# Shaping a minibinder for a HAD-superfamily hydrolase

The target is a HAD-superfamily hydrolase from Salinarchaeum, or possibly one domain of it. Its binding site combines the edge of a beta sheet with a largely hydrophobic surface between that sheet and a neighboring helix.

Target sequence: MSETAVWFDLDGTLLQHERTFDAFVRDALVASGVVNPPEQAHDVFAERIFGALERCEDDPIERAFEAVDAQLGIDVDTAAAADAYREIEVDGTTLADGARETIDAAAERAAAVGVLSNGEGDLQRAKLDAHDLADAFDAVVISNEVGARKPDPEIFATAADRLSANGVDAAEHVFVADEYETDIGPAEQAGWSAIHVRNDEGPSGSVNRVGSLGTLLL

The starting minibinder, 64 residues long: MITISAKISESQYKELKELIKEAIESGDFTAADAFSAILYVLKNGEKDDKEWVWVSVDEVEEEL

Every structure and outcome here is computed, and none is measured.

In the starting model, the binder's Met1, Thr3 and Ser5 form backbone hydrogen bonds with the target's Asp200, Arg198 and His196. Its second helix lays Phe35, Ile38, Leu39 and Leu42 against the target. Each step makes two substitutions in the baseline, the best binder so far.

## The first strand and second helix

Step 1 combines Ser5His, where the strand pairs with target His196, and Ala32Trp, where a methyl group rests on target Glu101. The pair is predicted to weaken binding. No reliable pose emerges, so contacts cannot explain the result, though both new side chains need more room.

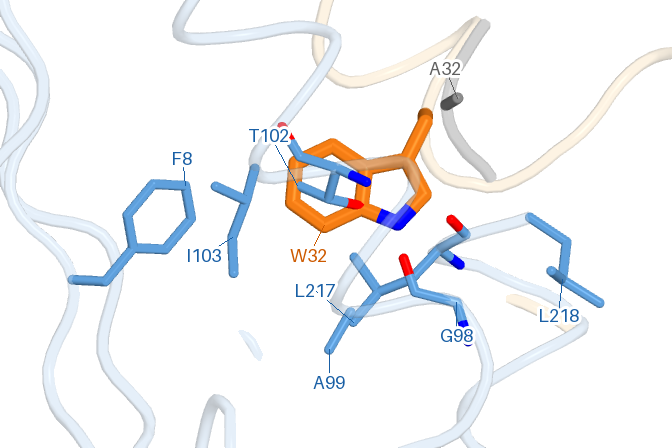
Ala32Trp laid onto the earlier pose near target Gly98 and Thr102, with the old side chain gray, the new one orange and target residues blue. The close-ups each come from a single predicted structure, whose polar contacts are dashed; the text counts only contacts that most of the models share.

Step 2 tries Ile2Met and Thr30Ile. Ile2 grazes target Val197, Arg198 and Asn199, while Thr30 sits in a loop without a consistent partner. The change is computed to be strongly unfavorable. The binder's placement becomes uncertain, for no evident reason.

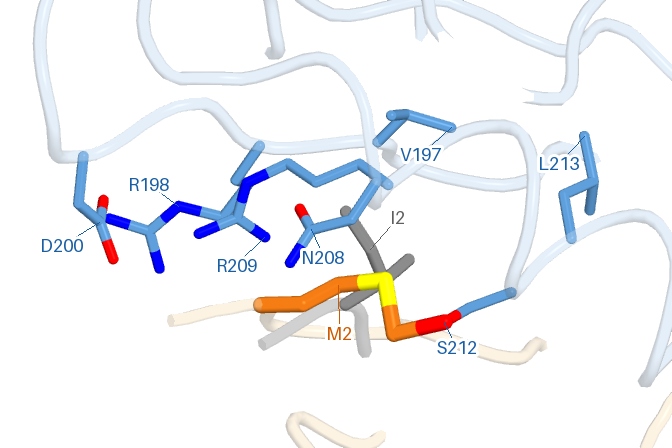
Ile2Met near target Val197, Arg198 and Asp200.

In step 3, Thr3Ser alters the residue paired with target Arg198, and Ala6Ile enlarges one that brushes target Ala194. Predicted binding is essentially unchanged, and the baseline stays. Ser3 keeps the backbone bond and Ile6 reaches target Ile195, but the binder shifts and its Leu42 and Lys43 lose contacts. Gains and losses may cancel.

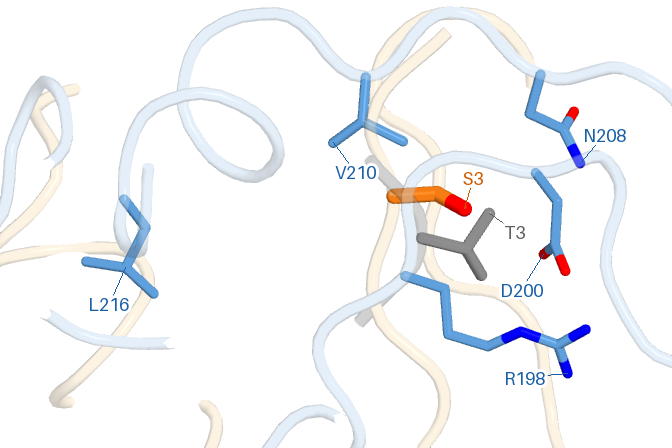
Thr3Ser beside target Arg198 and Asp200.

Step 4 pairs Ser5Lys, opposite target His196, with Ser36Gly, which removes a side chain lying against target Arg109. Binding is predicted to weaken greatly. There is no dependable pose to inspect, but glycine may destabilize the helix, and lysine may fit the strand poorly.

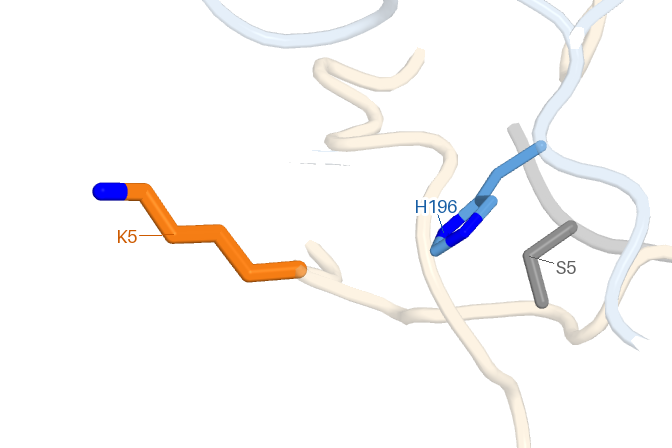
Ser5Lys laid onto the earlier pose beside target His196.

Step 5 makes Ser36Ala and Tyr40Asp, a helical turn apart. Ser36 touches target Arg109, while Tyr40 has no lasting contact. Together they are computed to be strongly favorable, and both enter the baseline. Asp40 forms a salt bridge with target Arg109, which Ala36 only skims. The binder also shifts, bringing its Tyr13, Phe35 and Trp54 onto target Val210, Phe8 and Pro203, respectively. Charge pairing and alanine's preference for helices could both contribute.

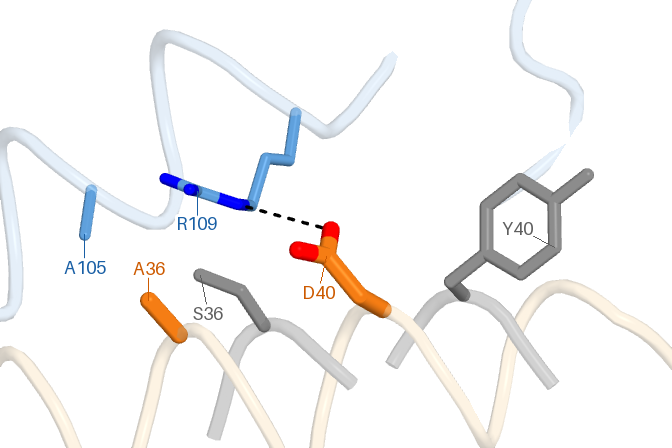
Ser36Ala and Tyr40Asp with target Ala105 and Arg109.

## The helix face and flanking strands

Step 6 brings Phe35Leu and Val53Ile. The Phe35 ring lies among target Phe8, Thr102, Ala105, Ala106, Val176 and Ile195, whereas Val53, on the second strand, has no regular partner. The pair is predicted to weaken binding sharply. Leu35 loses target Phe8 and both alanines, Ile53 just reaches target Leu216, and the binder moves. Leucine probably cannot fill the pocket as the ring does.

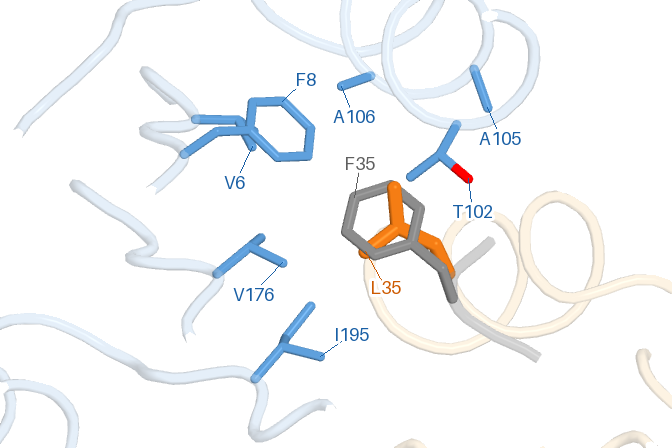
Phe35Leu among target Phe8, Thr102, Ala105, Ala106, Val176 and Ile195.

Lys7Leu and Asp58Glu make up step 7. Lys7 brushes target Glu188 and Ala194, and the loop residue Asp58 has no stable contact. The result is computed to be highly unfavorable. Leu7 keeps the same faint contacts and Glu58 grazes target Leu213, which explains little. In the shifted pose, however, binder Trp52 leaves target Ile184 and Glu188.

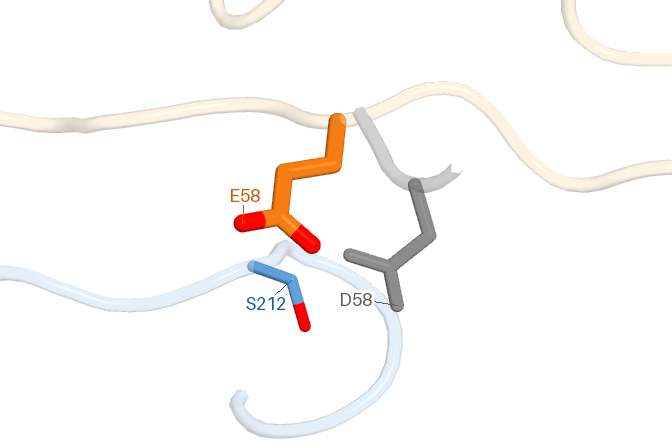
Asp58Glu near target Ser212, with the old binder laid onto the new pose.

Step 8 applies Asp40Tyr to the partner of target Arg109, and Val53Lys to a position without steady contact. Predicted binding weakens greatly. Neither new side chain engages the target, the salt bridge disappears, and binder Trp54 slips off target Pro203 and Gly211. Alongside step 5, this suggests that Asp40 matters, although Lys53 may share the blame.

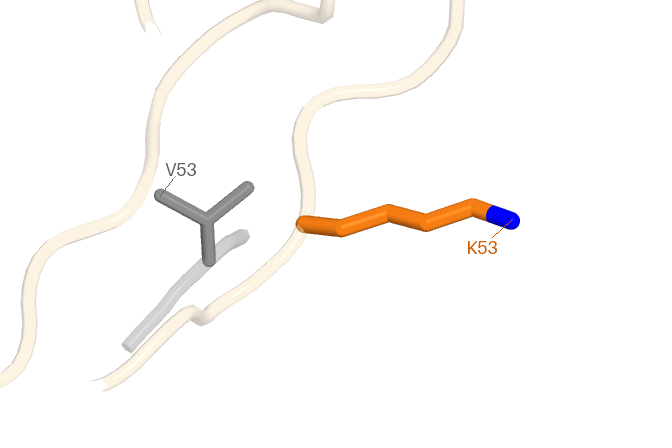
Val53Lys, with the old binder laid onto the new pose and no target residue close enough to draw.

Step 9 combines Glu10Thr, at a first-helix position free of regular contacts, with Leu39Phe, where leucine rests on target Val6 and Arg109. This is computed to be unfavorable. Thr10 finds no partner, while Phe39 adds target Thr4, Ala110 and Val174. Those extra contacts do not explain the loss. The ring may fit awkwardly, or threonine may weaken the helix.

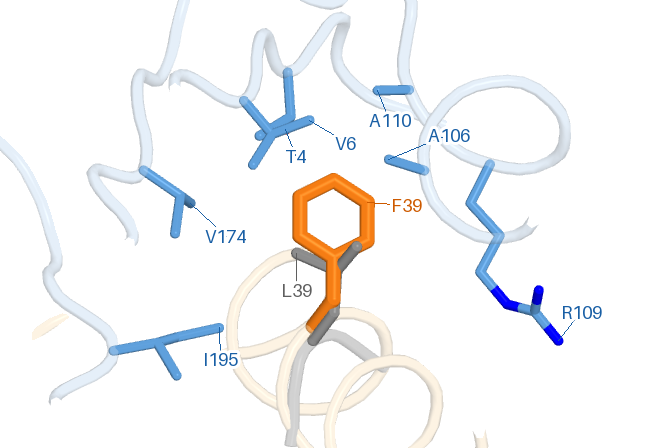
Leu39Phe among target Thr4, Val6, Arg109, Ala110 and Val174.

In step 10, Phe29His changes a loop and Ser56Ile the second strand. Neither original residue touches the target consistently. The substitutions are predicted to weaken binding severely. No trustworthy pose results, so the cause is unclear; a disturbance of the binder's own fold is one possibility.

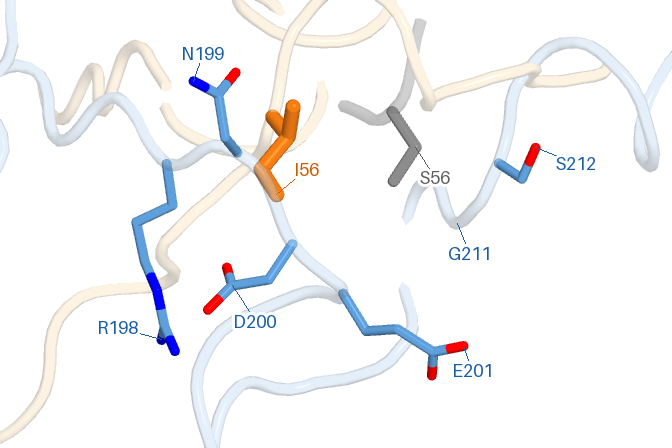
Ser56Ile laid onto the earlier pose near target Arg198, Asp200 and Ser212.

## Around the target's edge strand

Step 11 tries Ile4Leu and Glu10Trp. Ile4 lies against target Val197, and Glu10 has no steady partner. The computed effect is about neutral, so neither is kept. Leu4 moves onto target Ile195, and Trp10 skims target Thr215. Binder Phe35 gains target Val6, and binder Leu42 gains target Val174 and Ser193, without a net benefit.

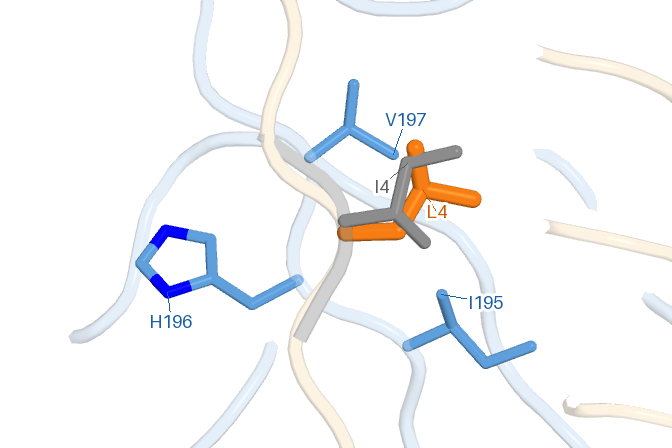
Ile4Leu beside target Ile195, His196 and Val197.

Step 12 again makes Ile4Leu beside target Val197, now with Ala31Val at a second-helix position lacking regular contact. This pair is predicted to strengthen binding, and both join the baseline. Leu4 spans target Ile195 and Val197, Val31 lightly meets target Asp97 and Thr102, and binder Phe35 and Leu42 make the same gains as in step 11. Valine may supply the advantage, or Trp10 may have masked a benefit of leucine.

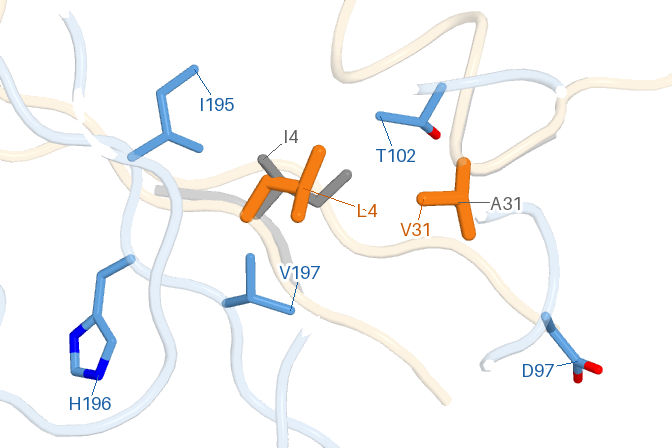
Ile4Leu and Ala31Val with target Asp97, Thr102, Ile195 and Val197.

Step 13 introduces Ser5Gly opposite target His196, and Phe35Trp in the pocket that now includes target Val6. The combination is computed to be very unfavorable. Gly5 keeps the backbone bond, but Trp35 loses target Val6, Ala105 and Ala106, and the first helix sheds contacts with target Val210 and Gly211. Tryptophan may be too bulky to seat well, and glycine may loosen the strand.

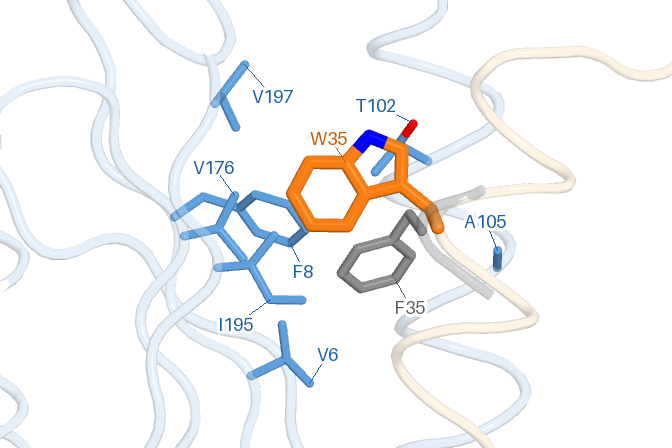
Phe35Trp among target Val6, Phe8, Thr102, Val176 and Ile195.

## The ends of the second helix and the paired strands

Step 14 makes Leu42Ile and Val60Phe. Leu42 sits against target Val174, Ser193 and Ile195, while the loop residue Val60 has no stable contact. Binding is predicted to weaken. Ile42 no longer reaches target Val174, Phe60 stays unengaged, and the first helix loses contacts as the pose shifts. Isoleucine's branching near the backbone may suit this spot less well.

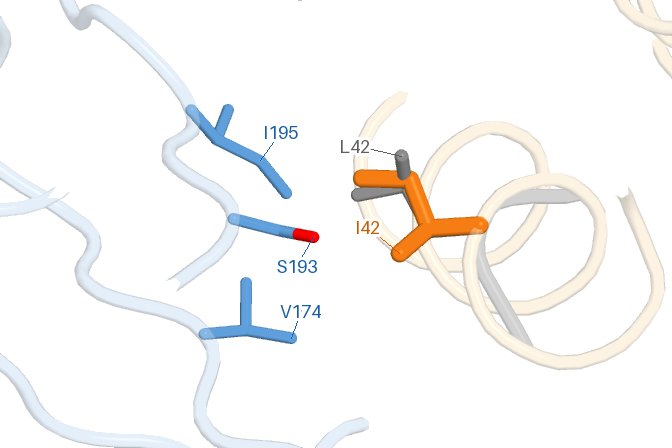
Leu42Ile with target Val174, Ser193 and Ile195.

Step 15 tests Ala36Gly and Lys43Asp. Ala36 now rests on target Arg109, while Lys43 hydrogen-bonds to that residue's backbone and touches target Thr4. The change is computed to be unfavorable. Gly36 hardly meets the arginine, and Asp43 trades the old bond for one to target Thr4. Aspartate likely cannot replace lysine's long hydrogen-bond donor, and glycine may again cost helix stability.

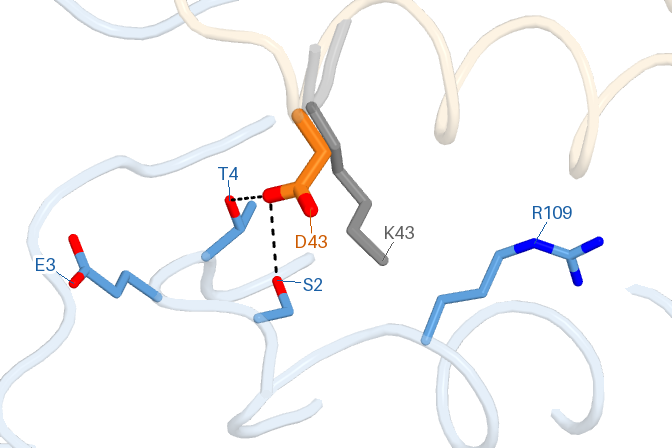
Lys43Asp near target Glu3, Thr4 and Arg109.

In step 16, Ala32Ser alters the contact with target Glu101, and Ser56Thr a residue whose backbone now pairs with target Asn208 and Arg209. These are predicted to weaken binding. Ser32 keeps its contact, but Thr56 bonds instead to the target backbone at Pro203 and Ser206. The rearranged strand pairing may be the cost.

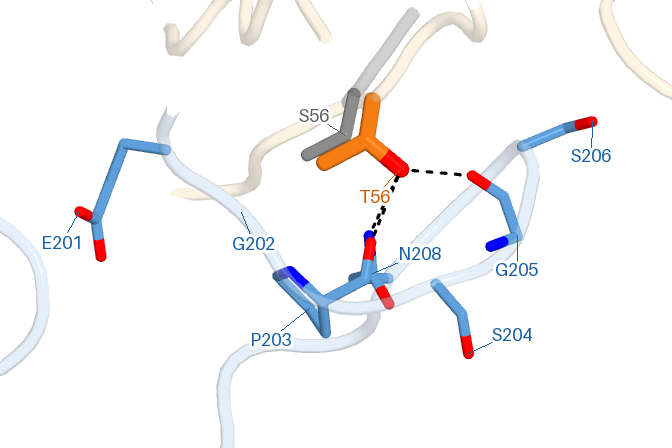
Ser56Thr near target Pro203, Ser206 and Asn208.

Step 17 pairs Leu4Pro, over target Ile195 and Val197, with Lys43Leu, next to target Thr4 and Arg109. The outcome is computed to be strongly unfavorable. Pro4 only grazes the target strand, and binder Met1 loses its backbone bond to target Asp200. Leu43 touches both of lysine's partners but lacks the hydrogen bond. Proline probably distorts the strand, compounding that loss.

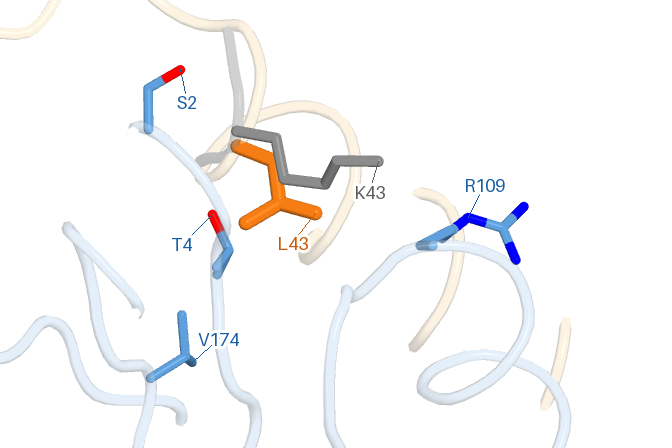
Lys43Leu with target Thr4, Arg109 and Val174.

Step 18 makes Ser5Thr, opposite target His196, and Lys7Tyr, where lysine brushes target Glu188 and Ala194. The pair is predicted to weaken binding. Thr5 keeps the backbone bond and adds target Leu216, while Tyr7 remains marginal. The cause may lie farther away, since the shifted binder loses contacts at its Met1, Tyr13 and Ile24.

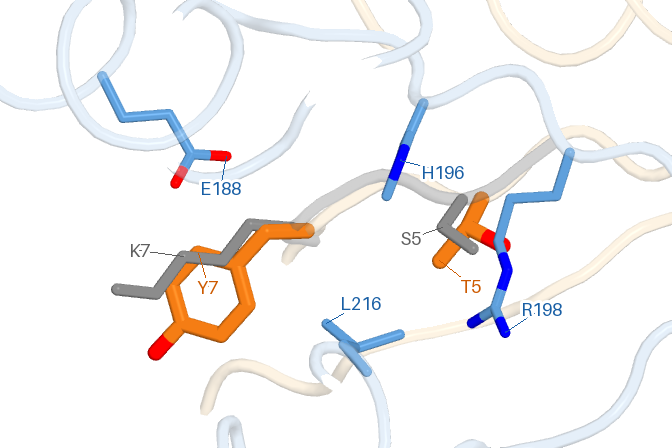
Ser5Thr and Lys7Tyr with target Glu188, His196 and Leu216.

## The whole interface

The best design comes from step 12 and carries Ile4Leu, Ala31Val, Ser36Ala and Tyr40Asp. It is computed to be far more favorable than the start, with a confidently modelled interface.

Final sequence: MITLSAKISESQYKELKELIKEAIESGDFTVADAFAAILDVLKNGEKDDKEWVWVSVDEVEEEL

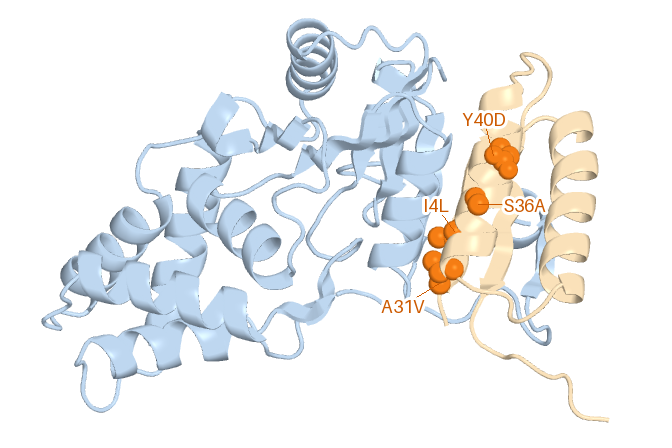
The final complex, with the target pale blue, the binder pale orange and side chains that differ from the start as orange spheres.

Because substitutions come in pairs, preferences at single positions are inferences. The predictions favor a binder that pairs backbones in two places: its residues 1, 3 and 5 along target His196 to Asp200, and its Trp52, Trp54 and Ser56 along target Asn208 to Leu213. The tryptophans add broad packing, and the first helix covers target Val210.

For the hydrophobic center, they favor phenylalanine at binder position 35 and leucines at 4, 39 and 42, with valine at 31 on the margin. Around target Arg109, they favor a small alanine at 36, an acidic aspartate at 40 and a hydrogen-bonding lysine at 43.

The predictions argue against resizing the ring at binder position 35, placing glycine or proline in the contacting helix and first strand, and replacing the serines at 5 and 56. At this site, they favor side chains that fit the existing pose over ones that simply add bulk.